The surface that the binder covered had two neighbouring nonpolar patches: one formed by strands and loops bearing phenylalanines and prolines, the other by a helical stretch rich in aromatic side chains. Polar and charged residues lay around both. The target was the FMN-binding split barrel domain-containing general stress protein of a bacterium, and the binder was an 85-residue minibinder. Every structure and every effect on binding described here was computed, not measured.

Target sequence: MHHSKPAADPEQLKKDFWKALADSPFLFLQRTGESDTAVPMSPQLDKDANSAIWFFTHKKSAFAQLGPVTATFQGKGHDMFARFDGTLAVETSQERFDQFWNNFVEAWYDEGKNDPDLLFLRMDLGNAEIWNGDIGLINTAKMALGMYVEPAAEKQHVKETAL

Starting binder: MAKSRKEELLEELEEELESFARELRRRGIDAKFEKVRVGGTTIYFLEVETPSGRFYPFGFASSYDEDDLEMMLVALRKFRAKILR

This is the structural model for those sequences.
Amino acid sequence: MHHSKPAADPEQLKKDFWKALADSPFLFLQRTGESDTAVPMSPQLDKDANSAIWFFTHKKSAFAQLGPVTATFQGKGHDMFARFDGTLAVETSQERFDQFWNNFVEAWYDEGKNDPDLLFLRMDLGNAEIWNGDIGLINTAKMALGMYVEPAAEKQHVKETAL
Amino acid sequence: MAKSRKEELLEELEEELESFARELRRRGIDAKFEKVRVGGTTIYFLEVETPSGRFYPFGFASSYDEDDLEMMLVALRKFRAKILR
């Protein structure tokens, strides 16, 4: 049976995106407009937060400059692809830090939580393009994943001309 | 036919990461090695499921250059030693 919706439903595609990301939280992150900076990253996710994702990294990473980034995501089953933008900032919440900190994260940092190279970032999500190929059909939509929504024309211009 | 240094590093990293996942499973940790192909790039990673959630504590890509792959191999061995102690 074909999906009950004949055209792309942005709210359903948004739900499908978050489910797919949670099932396989692995993406390419790059500074916006600089595709040669794309690296694989695994975000930390909170199922109750739908406007941000988090990263542990190092101060020497390409992302220490913060600011505009673009993520590319392919779902585990290869039936969903997304490209979405956002803004990196330092996460200052100790509660969020403690939520995501564990032995595996600690193993990257020789001095643990006090490692001078530790950088804990939040990506505040912006707009996305989502493709979902279900049952031989491709559904696409552009939508905001976070609180801020840019007009579609301006988003496309910024995506093509950023950095 | 001789393998390039990069191919050797990728094979060694894959073997070591897969072996690490098996050892974690022997210790009761729900871990598995996975790889996925995205375009011309293969991503290799460790997936761990805990009561607090699923996460990916280690990974690398076939697009990394030789120097970065050498660093990842050193990092993997250090990471493995810290976790298994």
């Amino acid at each position: 049976m074909h999906h009950s919706k004949p055209a792309a439903d942005p709210e359903q595609l948004k739900k499908d995106f978050w489910k797919a990301l949670a099932d396989s939280p692995f993406l390419f992150l790059q500074r916006t407009g600089e595709s040669d900076t794309a690296v694989p990253m695994s975000p930390q996710l909170d199922k109750d937060a739908n406007s941000a994702i988090w990263f542990f990294t190092h101060k020497k990473s390409a992302f220490a400059q913060l600011g505009p980034v673009t993520a590319t995501f392919q779902g585990k089953g290869h039936d969903m692809f997304a490209r979405f933008d956002g803004t990196l900032a330092v996460e200052t919440s100790q509660e969020r830090f403690d939520q995501f900190w564990n032995n595996f994260v600690e193993a990257w940092y020789d001095e643990g939580k006090n490692d001078p190279d530790l950088l804990f970032l939040r990506m505040d999500l912006g707009n996305a393009e989502i493709w979902n190929g279900d049952i031989g059909l491709i559904n696409t939509a552009k939508m905001a994943l976070g609180m801020y929504v840019e007009p579609a024309a301006e988003k496309q211009h910024v995506k093509e001309t950023a950095l | 036919m001789a393998k390039s240094r990069k191919e050797e590093l990728l094979e060694e990293l894959e073997e070591e990461l897969e072996s690490f996942a098996r050892e974690l499973r022997r210790r009761g940790i729900d871990a598995k090695f996975e790889k996925v192909r995205v375009g011309g790039t293969t991503i290799y990673f460790l997936e761990v499921e805990t009561p607090s959630g699923r996460f990916y504590p280690f990974g690398f890509a076939s697009s990394y250059d030789e120097d970065d792959l050498e660093m990842m191999l050193v990092a993997l061995r250090k990471f493995r030693a810290k976790i298994l102690r």

In the starting model, binder strand residues V38, I43 and F45 covered the patch around target F26 and F28. Binder loop residues P57 and F58, with F79 and I83 of the second helix, covered target F104, A107 and W108. Each variant was made from the best design so far, called the baseline, and compared with it.

The variant I83Y gave a loss of predicted affinity. In the binder's second helix, I83 had rested against target F104 and A107, and with tyrosine there the binder could not be placed with confidence. A plausible reading is that the larger, hydroxyl-tipped ring did not fit where the two helices met. The starting design stayed the baseline.

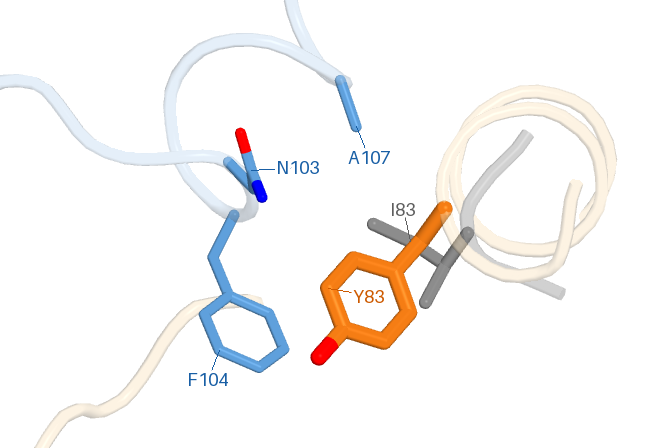
The I83Y swap beside target N103, F104 and A107, with the old side chain in gray, the new one in orange and target residues in blue. These views use one predicted model apiece and draw its polar contacts as dashes; only those that persist from model to model count as bonds in the text.

The pair E47Y and K78Y was predicted to underperform the baseline. Binder E47, on the second strand, had formed a salt bridge with target K76, and binder K78, on the second helix, another with target D110. The variant had no reliable pose and was dropped. Neutral tyrosines cannot supply those charge pairs, which may explain the loss, though the two swaps were not separated.

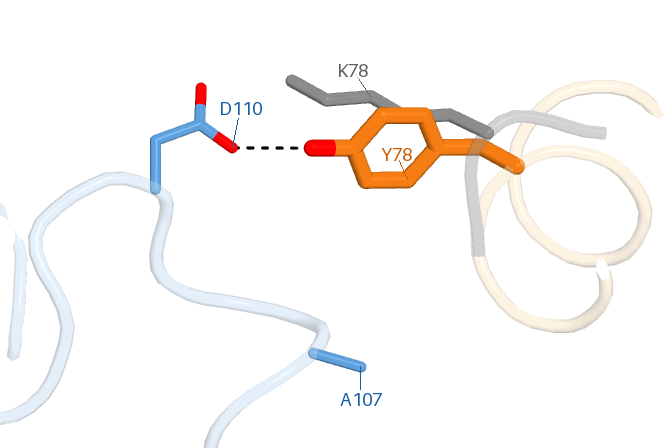
The K78Y swap, shown with target A107 and D110.

With V38Y and F60V, the modelled grip on the target was far tighter than before. On the binder's first strand, V38 had touched target F28 and Q74. Tyrosine kept both, reached target F26 and hydrogen-bonded to the backbone of Q74, as a large ring with a polar tip can. Binder position 60, on the third strand, had no lasting target contact before or after.

The pose shifted too. Binder R54 met target P25, and binder Y56 gained hydrogen bonds to target S24 and S42, while binder Y64 left target P40. The contacts point to tyrosine at 38 as the likelier cause, but F60V may have helped the binder settle. Both swaps entered the baseline.

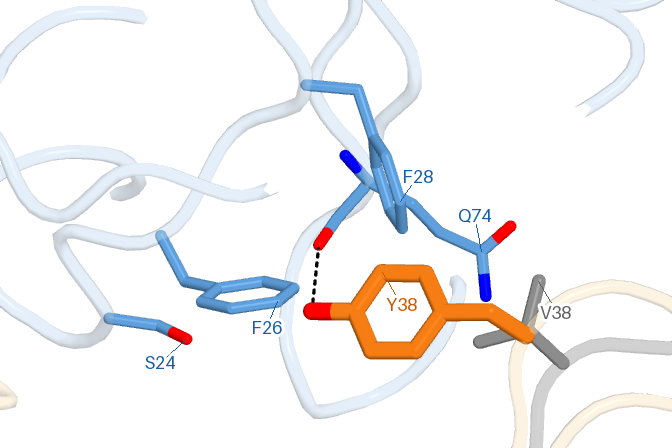
The V38Y swap among target S24, F26, F28 and Q74, with the old binder laid onto the new pose.

The binder was next changed by I29V and D68N, and predicted binding was severely impaired. Binder loop residue I29 had leaned on target F104, which the shorter valine hardly reached. Binder D68, on the second helix, had grazed target H157 and K159, whereas asparagine held no contact. The pose moved, bringing binder A75 onto target W108 but breaking, among other contacts, the salt bridge from binder E34 to target K76. Thinner packing or the missing charge could have been responsible, and neither swap was kept.

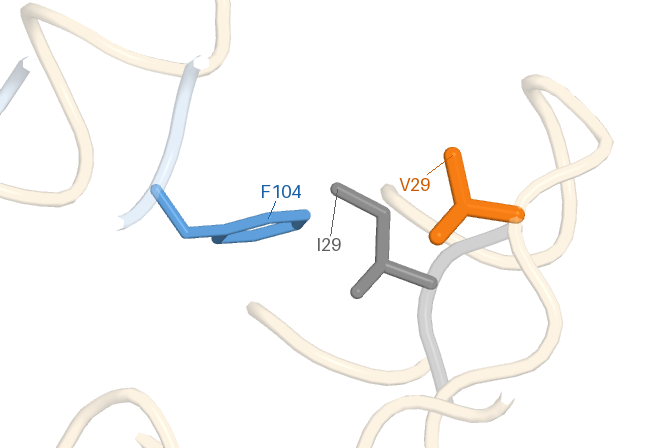
The I29V swap next to target F104.

Swapping in Y38I and G59S left a much weaker predicted binder. Isoleucine at 38 still touched target F28 and Q74 but gave up target F26 and the hydrogen bond to the Q74 backbone. Binder position 59, on the third strand, merely traded a faint contact with target T161 for one with F26. The binder slid, making new contacts around target F28, P40 and Q74 while losing others at P25, K76 and F104. This fits a need for tyrosine's reach at 38, although losing the flexible glycine may also have cost something. The baseline stood.

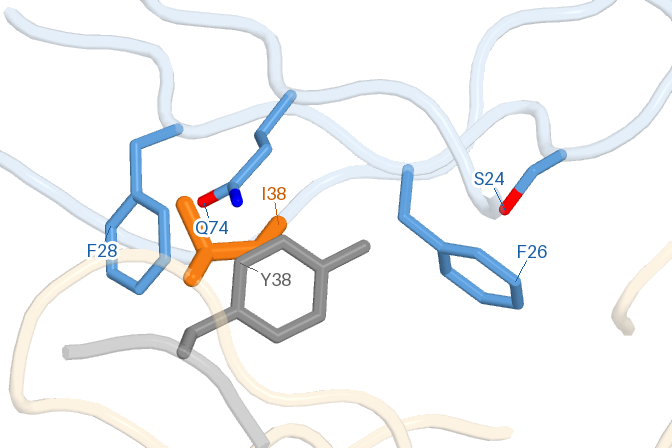
The Y38I swap, with target S24, F26, F28 and Q74 drawn.

The variant M71Y brought a large loss of predicted affinity. Binder M71, on the second helix, had only brushed target K159, and tyrosine made no stable contact, so the local contacts do not explain the size of the drop. The pose changed, parting binder E34 from target K76 and binder R54 from target D23 and P25. The bulky ring may have disturbed the binder's own packing, and methionine was retained.

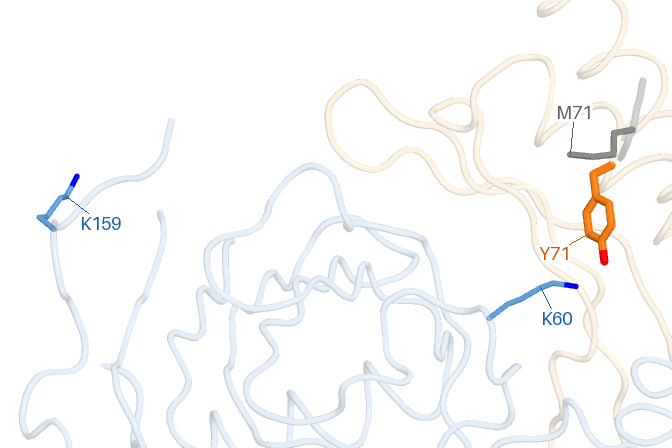
The M71Y swap, shown with target K60 and K159.

Taken together, R37Q and P57M fell far short of the baseline in predicted binding. Binder R37, on the first strand, had made only glancing contact with target Q74 and H78. Binder loop residue P57 had done more, lying against target F104 and making a backbone hydrogen bond to target W108. No dependable pose emerged, and the pair was discarded. Proline restricts the backbone and may have held the loop in shape, but a share for R37Q cannot be excluded.

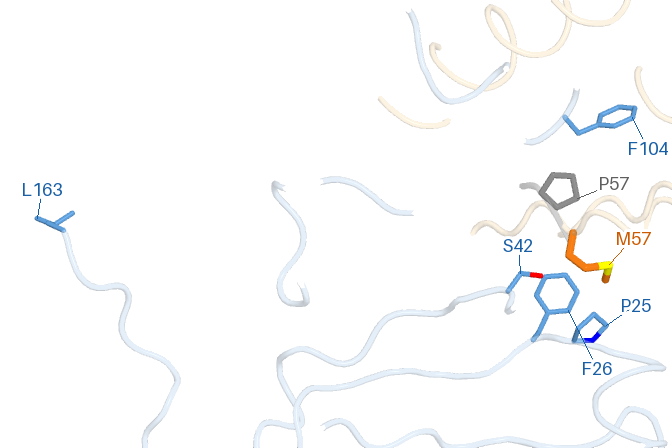
The P57M swap amid target P25, F26, S42, F104 and L163.

The variant carrying V36Q and I43V had a tighter computed grip than the baseline. Binder V36, on the first strand, had not engaged the target, whereas the longer, polar glutamine hydrogen-bonded to target S24 and lay against target K76. On the binder's second strand, valine at 43 preserved isoleucine's contact with target F26. An amide reaching the polar rim of the patch is the more visible explanation, though it was not tested alone. Both swaps were carried forward.

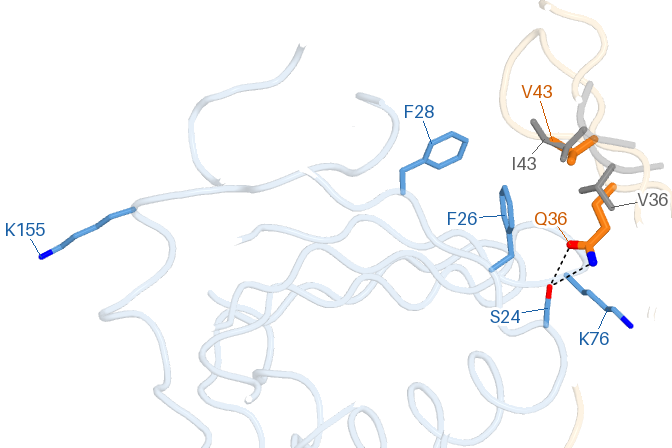
The I43V and V36Q swaps, with target S24, F26, F28, K76 and K155.

The single change A61L enhanced predicted binding. Alanine on the binder's third strand had made no persistent contact, while leucine settled onto target F28 and P40. The longer nonpolar side chain probably bridged a gap and buried more of this hydrophobic patch. L61 joined the baseline.

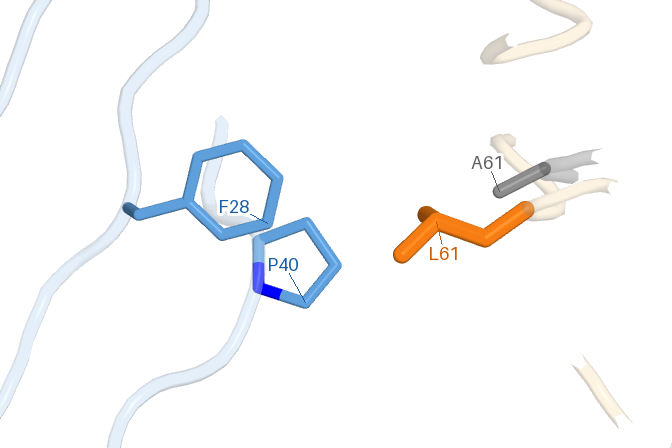
The A61L swap beside target F28 and P40.

Swapping in I29L and I83Q made the design a far weaker binder in the prediction. Binder I29 had contacted target F104, and binder I83 by now touched target N103, F104 and A107. The variant could not be positioned reliably and was set aside. Both swaps altered the cover around the same target phenylalanine, one in shape and the other in length and polarity, so either might have spoiled the fit.

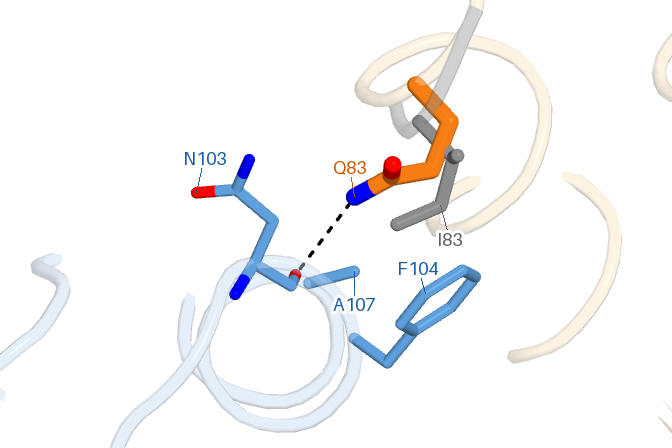
The I83Q swap, shown with target N103, F104 and A107.

The variant with D68E and I83W showed a steep loss of predicted affinity. Binder D68 had no regular target contact in this baseline, while binder I83 sat against target N103, F104 and A107. Again no trustworthy pose was found. Together with I83Y, this suggests too little room for a large aromatic ring at 83, although D68E was not tested separately. Neither swap was adopted.

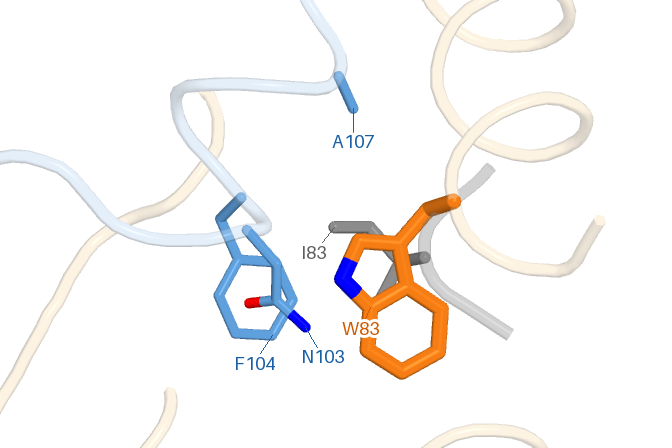
The I83W swap next to target N103, F104 and A107.

On its own, F79H underperformed the baseline in computed binding. Binder F79, on the second helix, had spanned target F104, A107 and W108. Histidine kept the last two and added a hydrogen bond to the backbone of A107, but lost F104. The new bond apparently did not repay the loss of a larger, nonpolar ring in this aromatic cluster, and phenylalanine stayed.

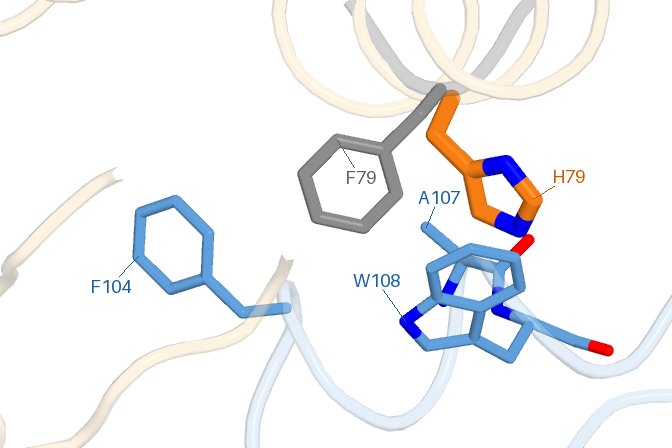
The F79H swap among target F104, A107 and W108.

With S52M and P57A, both in binder loop positions, the predicted grip was looser than before. Methionine at 52 kept serine's contact with target F100 and added Q99. Alanine at 57 retained both the contact with target F104 and the backbone hydrogen bond to W108, while binder F55 left target S42 and met F104. These contacts do not account for the decline, though a loop made more flexible by losing proline might. The baseline was unchanged.

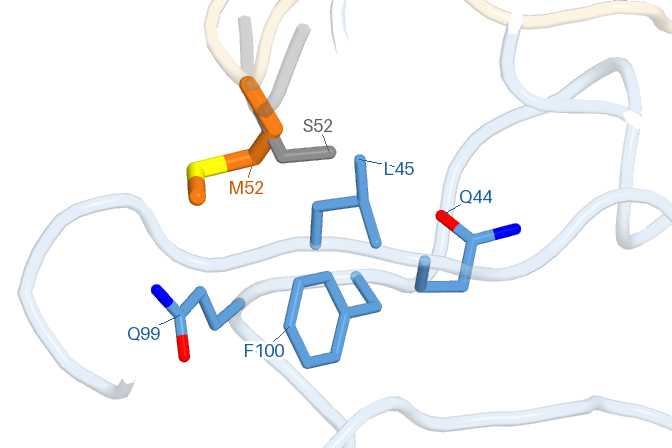
The S52M swap, with target Q44, L45, Q99 and F100 drawn.

Changing the binder by E34T and F58N greatly impaired modelled binding. Threonine on the first strand gave up the salt bridge from binder E34 to target K76. Binder loop residue F58 had lain against target W108, but asparagine only skimmed that residue and target F56 and T57. In the shifted pose, binder T50 and S52 found hydrogen bonds to target N102, while binder E47 also lost its bridge to K76. Removing a charge pair and an aromatic contact together probably outweighed the gains, and both swaps were rejected.

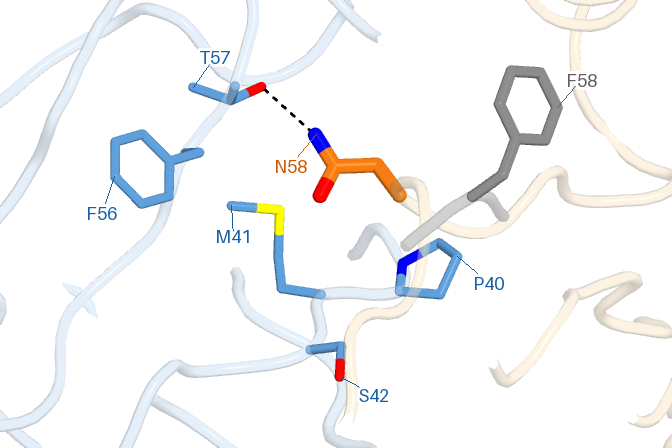
The F58N swap with target P40, M41, S42, F56 and T57, the old binder laid onto the new pose.

Swapping in M72R and I83V produced a stronger predicted binder. Both lay on the binder's second helix. M72 had made no sustained contact, whereas arginine lightly touched target W108, K159, E160 and T161. Valine at 83 kept target F104 but let go of N103 and A107. The contacts alone offer no clear explanation. Arginine may have been drawn toward the acidic E160, or the compact valine may have eased a tight spot, consistent with the poorer results for tyrosine, glutamine and tryptophan there. The pair became part of the baseline.

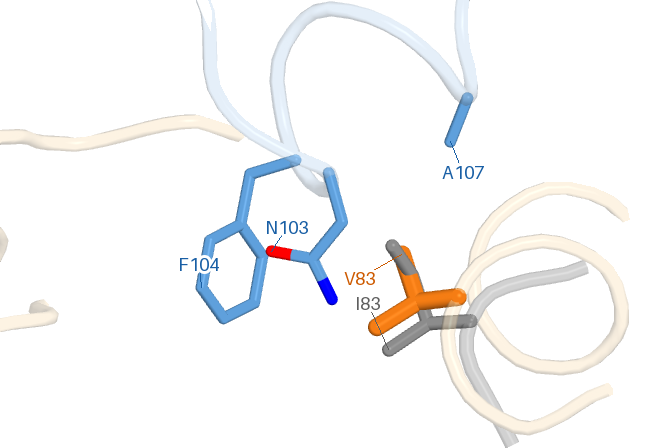
The I83V swap beside target N103, F104 and A107, with the old binder laid onto the new pose.

The variant with F45L and S52Y was about level with the baseline in predicted affinity. Binder F45, on the second strand, no longer had a consistent target contact, and leucine there reached target F26. Tyrosine at binder position 52 touched target Q99 in place of F100, and binder Y38 regained a hydrogen bond to the backbone of target Q74. The added contacts brought no net benefit, perhaps because the swaps offset each other, and neither was kept.

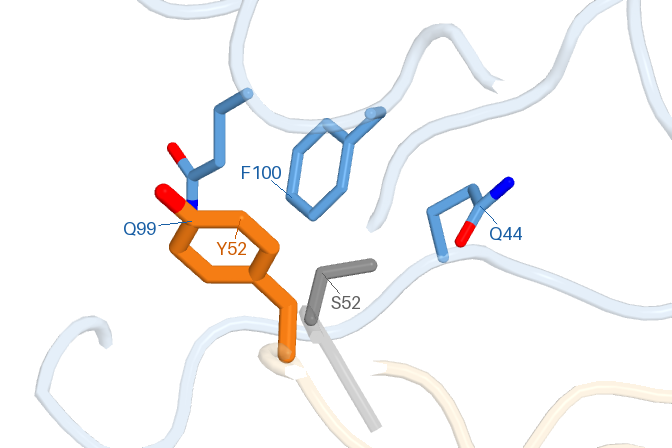
The S52Y swap, shown with target Q44, Q99 and F100.

The best design was therefore the baseline reached with M72R and I83V. It carried V36Q, V38Y, I43V, F60V, A61L, M72R and I83V, and was predicted to bind far better than the start, with a confidently modelled interface.

Final binder: MAKSRKEELLEELEEELESFARELRRRGIDAKFEKQRYGGTTVYFLEVETPSGRFYPFGVLSSYDEDDLEMRLVALRKFRAKVLR

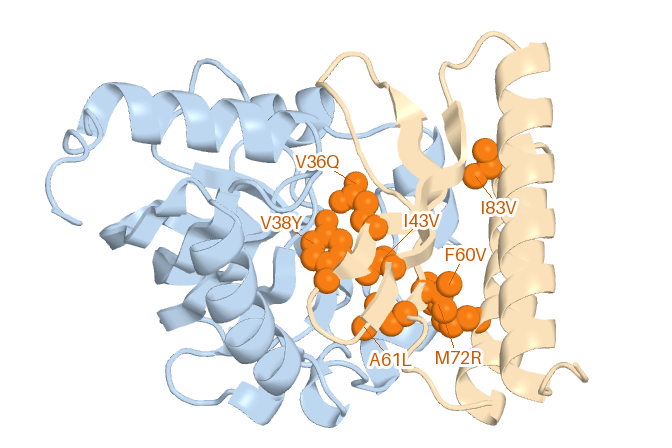
The whole final complex, with the target in pale blue, the binder in pale orange and the side chains that differ from the start as orange spheres.

Overall, the predictions favored close nonpolar cover of both patches. Over target F26, F28 and P40, that meant tyrosine at binder position 38, leucine at 61 and a branched aliphatic residue at 43, with leucine the only gain shown by a lone swap. Around target F104, A107 and W108, they favored phenylalanine at binder position 79 and a compact aliphatic residue at 83. Paired swaps also supported keeping binder I29, P57 and F58 there.

At the rim, the favored design had matching polar partners: binder Q36 and Y56 for target S24, binder E34 and E47 for target K76, and binder K82 for target D110. The predictions argued against bulky or long polar side chains at binder position 83, polar replacements for its contacting phenylalanines at 58 and 79, removal of its loop proline or rim salt bridges, and tyrosine at 71, even though that position scarcely met the target.